Student: The target is a TusA family sulfurtransferase from the Cyanobacteriota/Melainabacteria group, possibly just one domain of it: MAALARFLGGSLLVADFELDLRGVACPMNFVKTRLFLDKIQEGDLVTVLLDGGEPVESVSESVVQDGHTLESKSEAAEGHFKLSIRKGRF

The starting binder is a nanobody: EVQLVESGGGLVQAGGFLRLSCELRGSISSNIFIAWFRQAPGKEREFVAGMIDDTIYGEFVKGRFTISRDNAKSTVYLQMSSLKPEDTAIYFCARERDTGGNIRNPDSYYWGRGTQVTVSS

This is the structural model for those sequences.
């Protein structure tokens, strides 16, 4: 299943974004994730690329605490992680 | 006054590549969201890619387009590869008017005039 969307001014369509935070240390990776989630609307999907270990764990916990849904967490071929985050209602 | 001037569009064969340029006159800031959008005939304008600082916000043309910038030249680029006929559109550069704006609100941006990209089969 793929959540595909296109930007439409005033649109009801769900968008699917990607945010590359590899090489970004805590807490800035969490700050940047939250700032981007604030720019999008409920139901939008963001896939965040993160280094393994503390970055992926911290961002995972933080987005759930902020009321978003973590739809997947997977390790990519090069050893980094991908988090798929669904924008929550808050 | 903020002005954005796109260039680099043109006619290209499928499978080809182009690099679009957006010169930001007035100022470029590492703290402001800068993005490329596109609008195909008969369709709504859609987000392509954006960046704040060194953080790249990729999106729907997965793996084929890359946004970048050169602060010394006050220029933002869109590197387009593996072009397909469905990439045919007018490509617009956009700069947020103020931080914290919603991506979906076109009134949140200063807009360039656009540059045409046409991909022949």
């Amino acid at each position: 299943m793929a959540a595909l969307a296109r930007f439409l001014g005033g649109s009801l369509l769900v968008a699917d974004f990607e945010l590359d935070l590899r090489g970004v240390a805590c807490p800035m990776n969490f700050v940047k994730t939250r700032l981007f989630l604030d720019k999008i609307q409920e139901g939008d999907l963001v896939t965040v690329l993160l280094d393994g270990g503390e970055p992926v764990e911290s961002v995972s916990e933080s987005v759930v605490q902020d009321g978003h849904t973590l739809e997947s967490k997977s390790e990519a071929a090069e050893g980094h992680f991908k988090l798929s985050i669904r924008k929550g209602r808050f | 006054e903020v002005q954005l001037v796109e260039s680099g569009g043109g006619l290209v064969q499928a499978g080809g590549f182009l690099r679009l340029s957006c010169e930001l006159r007035g100022s470029i800031s590492s703290n402001i969201f800068i993005a490329w959008f596109r609008q195909a005939p008969g369709k709504e304008r859609e987000f392509v890619a954006g960046m704040i600082d060194d953080t790249i916000y990729g999106e729907f043309v997965k793996g084929r387009f890359t946004i970048s910038r050169d602060n010394a030249k006050s220029t933002v680029y869109l590197q387009m590869s593996s072009l397909k006929p469905e990439d045919t559109a007018i490509y617009f550069c956009a700069r947020e008017r103020d931080t914290g704006g919603n991506i979906r609100n076109p009134d949140s941006y200063y807009w360039g005039r656009g540059t045409q990209v046409t991909v022949s089969s």

Where do they meet?

Tutor: Numbering runs sequentially along each chain, with no antibody scheme. The site includes a target strand around Phe17, Glu18 and Leu19, a helical face bearing Lys32, Phe36 and Lys39, and nearby Gln41 and Asp44. The binder reaches it mostly through CDR2 and CDR3. Every structure and outcome here is computed, not measured.

Student: Is Gly58Arg, in CDR2, an improvement or a regression?

Tutor: A predicted improvement, so it becomes the parent sequence. Gly58 makes a backbone hydrogen bond with target Glu18, whereas the arginine only grazes target Phe17. The binder repositions, and its Arg104 gains contact with target Leu8. Arg58's own contacts don't explain the gain.

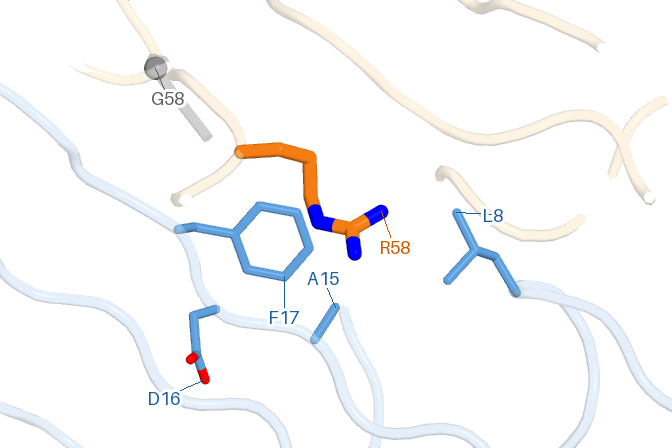
Gly58Arg near target Ala15, Asp16 and Phe17, with the old binder overlaid on the new pose (old side chain gray, new orange, target residues blue). Only one of the repeated predictions is pictured each time, with dashes for its possible hydrogen bonds; the description keeps to bonds found in a majority of the models.

Student: What does Ile56Phe, also in CDR2, do to affinity?

Tutor: Lowers it, in the prediction, so Ile56 stays. Isoleucine brushes target Glu18 and Leu19, while phenylalanine finds no lasting contact. The binder moves, gaining contacts with target Lys32, Lys39 and Gln41 but losing Leu8. The ring may be awkward to accommodate.

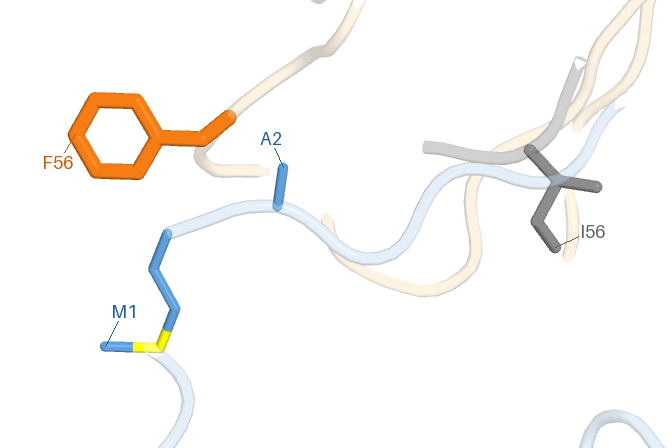
Ile56Phe with target Met1 and Ala2, the old binder overlaid on the new pose.

Student: I'm thinking about Asp54Asn, Thr55Trp, Gly100Tyr and Ile103Tyr together. Worth it?

Tutor: Probably not; predicted binding falls sharply, and the mutant has no reliable placement. In the parent, binder residues 54, 55 and 100 make little contact, but CDR3's Ile103 lies against target Phe17 and Ile40 and bonds to Lys39's backbone. Three bulky rings may crowd the interface, though no single swap can be blamed.

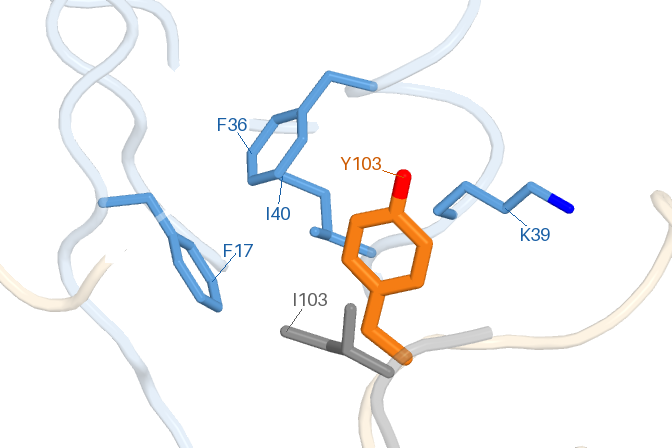
Ile103Tyr with target Phe17, Phe36, Lys39 and Ile40.

Student: How does a mutant with Ile52Phe, Asp54Gly, Glu59Gln and Arg104His compare?

Tutor: It is predicted to bind better, and all four swaps carry forward. Ile52 has no lasting contact, but in the shifted pose Phe52 reaches target Leu19, Lys32, Phe36 and Lys39. Gly54 skims target Asp20 and Leu21. Glu59 rests on target Asp16, while Gln59 hydrogen-bonds to the backbone there and at Phe17. His104 trades arginine's salt bridge to target Asp44 for a hydrogen bond, and sits against Ile40 and Gln41.

Removing two negative charges near an acidic strand may help, as may the new ring, but the credit can't be divided.

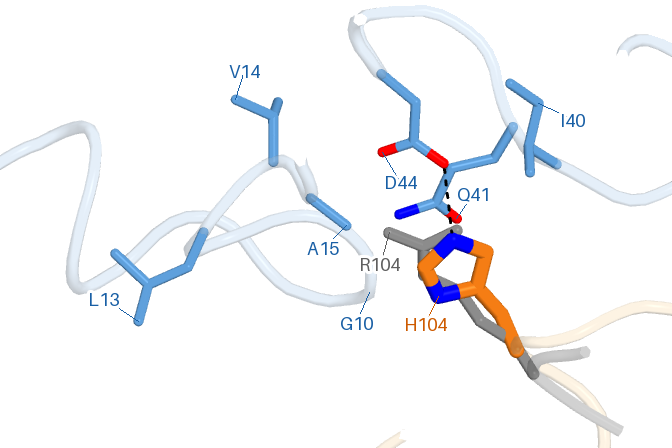
Arg104His with target Ile40, Gln41 and Asp44.

Student: What happens to affinity with Gly54Val?

Tutor: It rises greatly in the model, and valine joins the parent sequence. Where glycine hardly reaches the target, valine nestles against Leu19, Leu21 and Lys32. It probably covers a greasy patch formed by the leucines and the lysine's hydrocarbon stem.

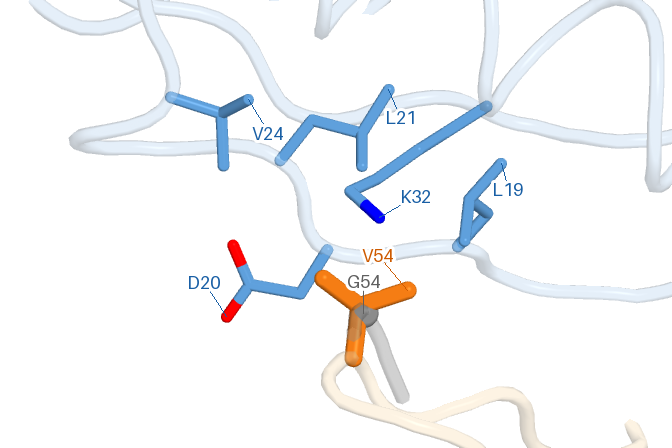
Gly54Val with target Leu19, Leu21 and Lys32.

Student: Are Phe33Trp, Asp53Trp and Gln59His worth making together?

Tutor: Probably not; a large loss is predicted, so the parent stands. In CDR1, either ring at 33 meets target Lys39. Trp53 touches target Lys32, Leu35 and Lys39 but gives up aspartate's salt bridge to Lys32. His59 keeps target Asp16 and loses Phe17, and binder Val54 slips off target Leu21. The added bulk apparently can't repay those losses.

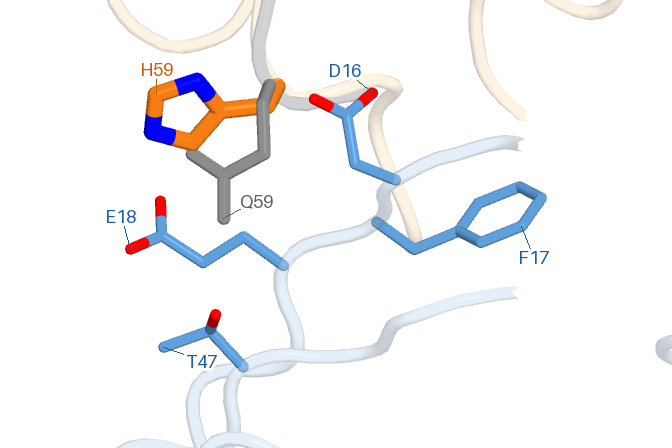
Gln59His with target Asp16, Phe17 and Glu18.

Student: On this parent sequence, is Ile56Phe a step forward or back?

Tutor: Back, by prediction, and it is dropped. Ile56 now sits among target Phe17, Leu19 and Phe36. Phenylalanine keeps those and adds Ile40 and Val46, but binder Ile103 loses target Phe36 and binder Phe52 loses target Lys32. The ring may displace its neighbours, so touching more need not mean fitting better.

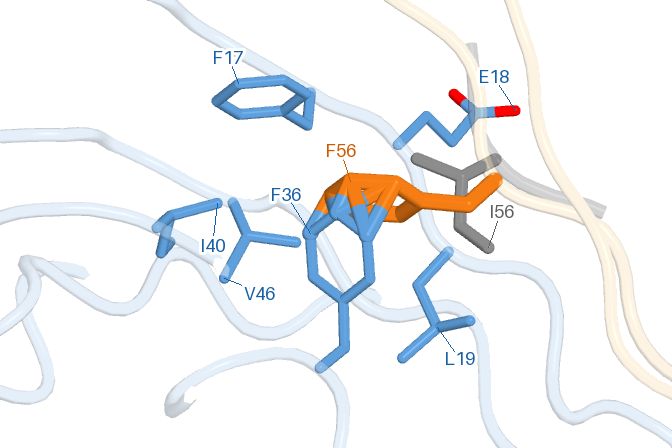
Ile56Phe with target Phe17, Leu19, Phe36, Ile40 and Val46.

Student: What do Phe52Ser, Arg58Leu and Ile103Arg do to affinity?

Tutor: They lower it steeply in the prediction, leaving no trustworthy pose, so none is kept. They remove Phe52's ring from target Lys32, break the salt bridge Arg58 now makes with target Asp16, and put a charge where Ile103 meets target Phe17 and Phe36. Any of these could be costly.

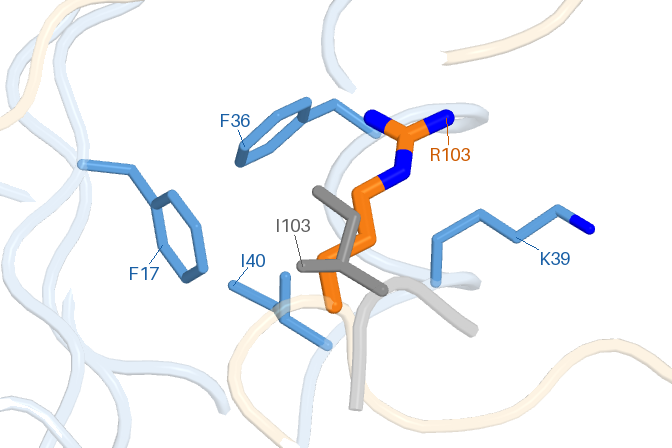
Ile103Arg with target Phe17, Phe36, Lys39 and Ile40.

Student: Would Asp98Gly, in CDR3, be worthwhile?

Tutor: Not for binding; no change is expected, and Asp98 stays. Neither residue has a persistent contact with the target.

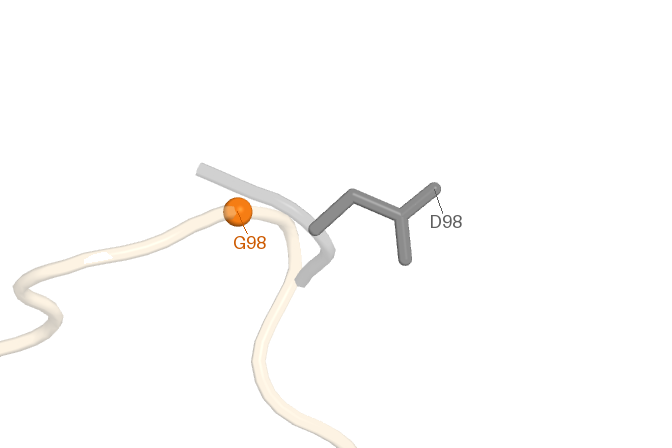
Asp98Gly, with no target residue close enough to draw.

Student: Do Phe52Tyr, Asp53Glu, Ile56Thr and His104Gly improve on the parent sequence?

Tutor: They are a large predicted regression, with no dependable pose, and are set aside. The first two alter partners of target Lys32. Threonine brings a hydroxyl to Ile56's hydrophobic seat, and glycine removes the side chain that bonds to target Asp44. Their effects can't be separated.

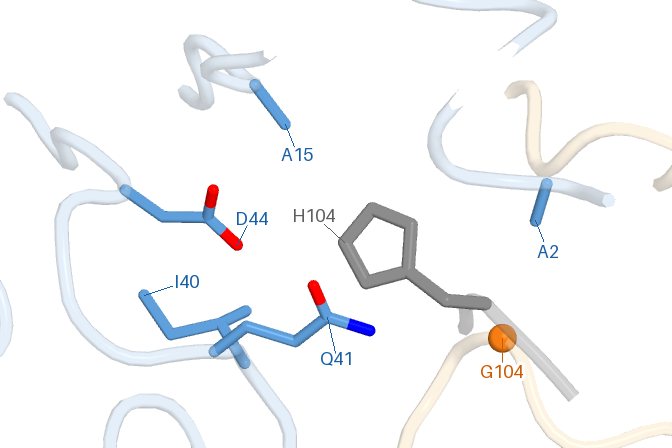
His104Gly with target Ile40, Gln41 and Asp44.

Student: How does Val54Thr affect affinity?

Tutor: It lowers predicted affinity, so valine remains. Threonine still touches target Leu21 and Lys32 but loses Leu19. The two side chains have nearly the same shape, with a hydroxyl replacing a methyl, which suggests this patch rewards nonpolar character as well as size.

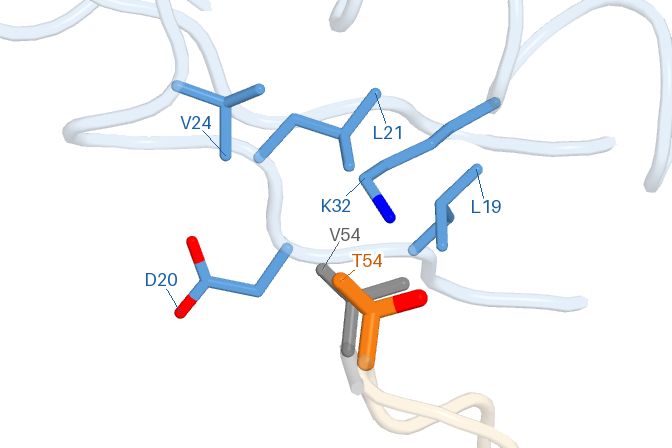
Val54Thr with target Leu19, Leu21 and Lys32.

Student: Is it worth combining Ile56Tyr, Gln59His, Glu96Asn and Ile103Ser?

Tutor: Probably not; computed binding drops heavily and the placement becomes uncertain, so the parent holds. Both isoleucines facing target Phe17 and Phe36 gain hydroxyls, and Gln59's fit along the strand is at risk. CDR3's Glu96 also loses the charge that pairs with target Lys39. There are several plausible causes, none isolated.

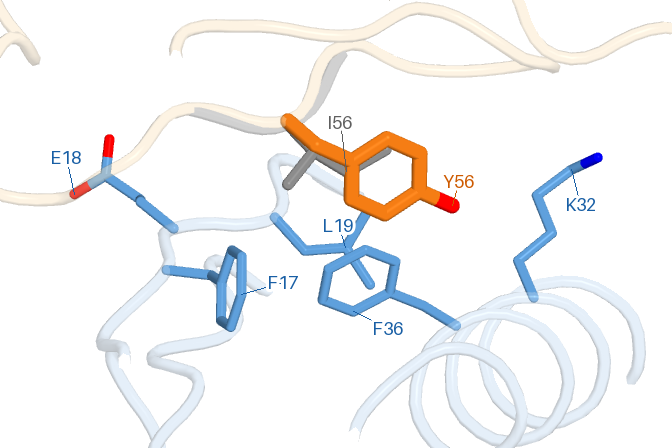
Ile56Tyr overlaid on the earlier design's pose, with target Phe17, Leu19 and Phe36.

Student: Are Thr55Gly, Thr99Ser and Tyr109Phe a gain or a loss together?

Tutor: A predicted gain, and this mutant becomes the parent sequence. Gly55 gives up threonine's backbone hydrogen bond with target Asp20 and only skims the strand. In CDR3, Ser99 makes a new hydrogen bond to target Lys39 involving the backbone, while 109 has no steady contact either way. Binder Asn102 gains a bond to target Ile40's backbone, and binder Phe52 moves from target Lys32 to Leu35 and Lys39. Smaller residues may let the loops settle, though no swap is tested alone.

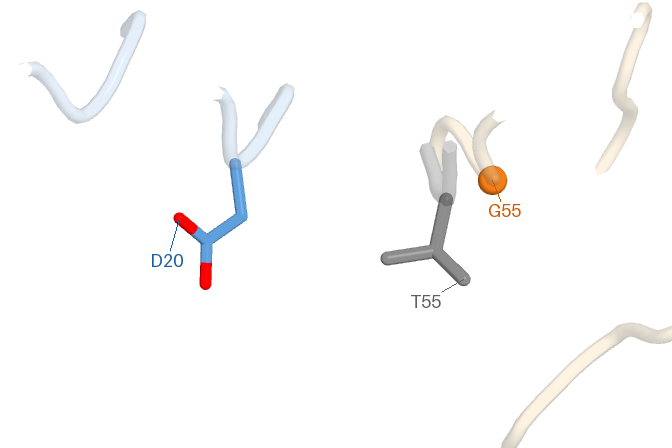
Thr55Gly with target Asp20.

Student: What do Tyr57Phe, Asn102Ser and Ile103Leu do to binding?

Tutor: They weaken it greatly in the model and aren't retained. Tyr57 pairs its backbone with target Glu18, but Phe57 rests on Leu19 instead. Ser102 loses the bond to target Ile40, and Leu103 exchanges Ile40 for Phe36. The pose moves, taking binder Val54 off target Leu21 and binder Ile56 off target Phe17 and Leu19. These modest swaps together seem to unseat CDR2.

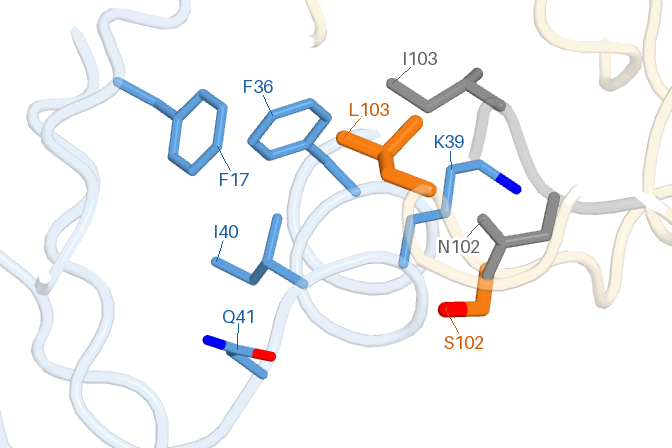
Ile103Leu and Asn102Ser with target Phe17, Phe36, Lys39 and Ile40.

Student: I'm considering Asp53His. Worth it?

Tutor: Probably not; binding is predicted to fall, so aspartate stays. Its salt bridge with target Lys32 dwindles to a glancing contact, and binder Val54 loses target Leu21. A mostly neutral histidine is likely a poor substitute for a negative charge beside lysine.

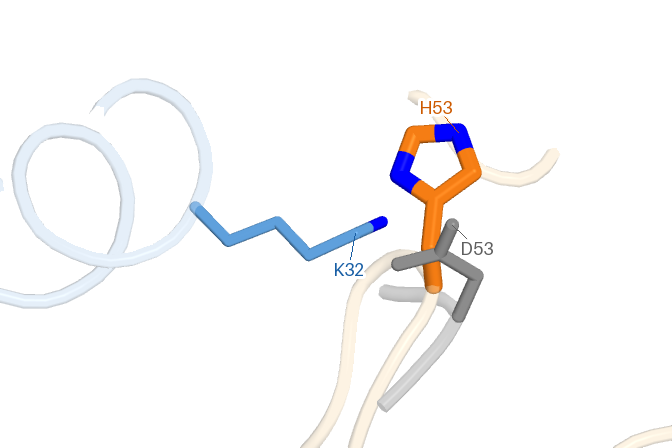
Asp53His with target Lys32.

Student: Is Arg58Leu alone an improvement or a regression?

Tutor: A large predicted regression, so arginine is kept. Arg58 lies along target Ala15 and Phe17, and holds Asp16 by a salt bridge and a hydrogen bond to its backbone. Leucine can make neither bond with its side chain and just brushes target Glu18 and Leu19. The binder shifts, and Val54 loses target Leu21 and Lys32. Arginine appears to anchor the loop in this parent.

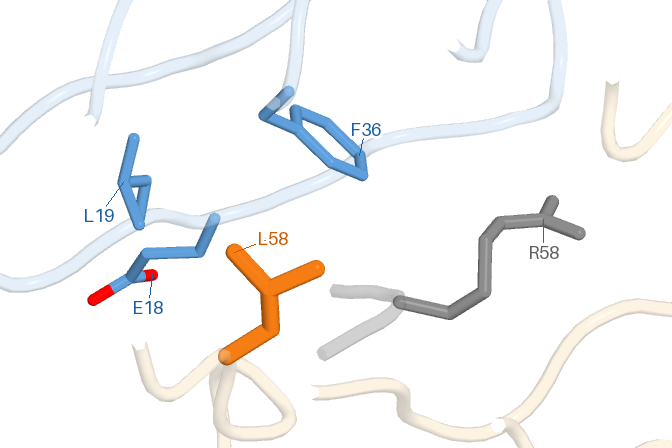
Arg58Leu with target Glu18, Leu19 and Phe36, the old binder overlaid on the new pose.

Student: What does Asn102Met do to affinity?

Tutor: Nothing meaningful; predicted affinity holds steady, and Asn102 remains. Methionine replaces the hydrogen bond to target Ile40 with packing against Lys39 and Ile40. Binder Gly101 gains a bond to target Lys39, while binder His104 loses its bond to target Asp44. The gains and losses seem to cancel.

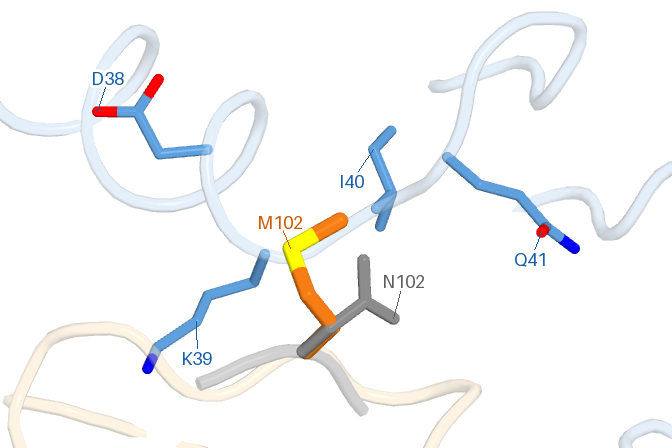
Asn102Met with target Lys39, Ile40 and Gln41.

Student: Would Phe33Ile, Gln59Glu, Ile103Leu and His104Leu pay off?

Tutor: Probably not; a steep fall is predicted, and the parent is unchanged. Ile33 still meets target Lys39, but the pose shifts. Glu59 loses target Phe17 and brings a negative charge beside Asp16. Leu103 again trades target Ile40 for Phe36, and Leu104 keeps Gln41 but loses Asp44. Charge repulsion and lost hydrogen bonds may both contribute.

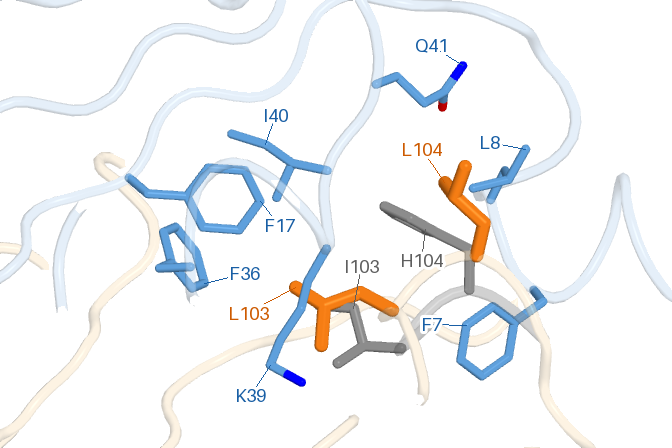
Ile103Leu and His104Leu with target Phe17, Phe36, Ile40 and Gln41.

Student: Which design comes out best overall?

Tutor: The one carrying Ile52Phe, Asp54Val, Thr55Gly, Gly58Arg, Glu59Gln, Thr99Ser, Arg104His and Tyr109Phe. It is predicted to bind far better than the start, with a confidently modelled interface: EVQLVESGGGLVQAGGFLRLSCELRGSISSNIFIAWFRQAPGKEREFVAGMFDVGIYRQFVKGRFTISRDNAKSTVYLQMSSLKPEDTAIYFCARERDSGGNIHNPDSFYWGRGTQVTVSS

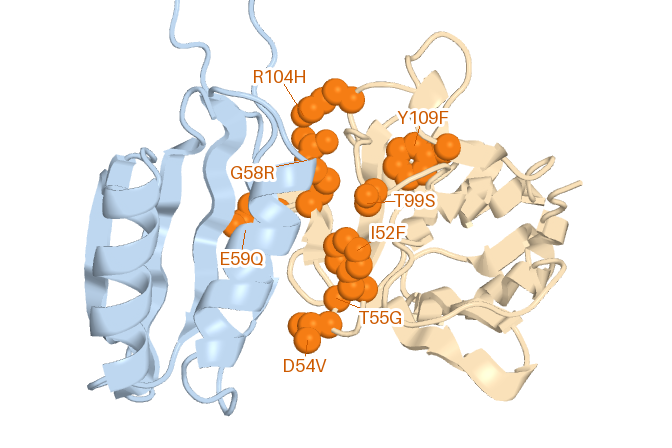
The final complex, with the target pale blue, the binder pale orange and the side chains that differ from the start as orange spheres.

Student: So what does this target want from a binder?

Tutor: The predictions favor a CDR2 that follows the target's strand, with backbone bonds from Tyr57 to target Glu18 and from Gln59 to target Asp16. Single swaps give the clearest support to arginine at 58 for target Asp16, aspartate at 53 for target Lys32, valine at 54 against target Leu21 and Lys32, and isoleucine at 56 among target Phe17, Leu19 and Phe36.

Evidence from combined swaps is less direct. It favors Phe52 against the target's helix, Ile103 against target Phe17 and Ile40, and His104 bonding to target Asp44, with binder Phe33 and Glu96 still attending target Lys39. Binder positions 98 and 102 tolerate the swaps tried singly.

The predictions argue against a ring at 56, a polar side chain at 54, and removing the charge at 53 or 58. Every mutant that replaces Ile103 also fares much worse in the models, though always with other swaps alongside.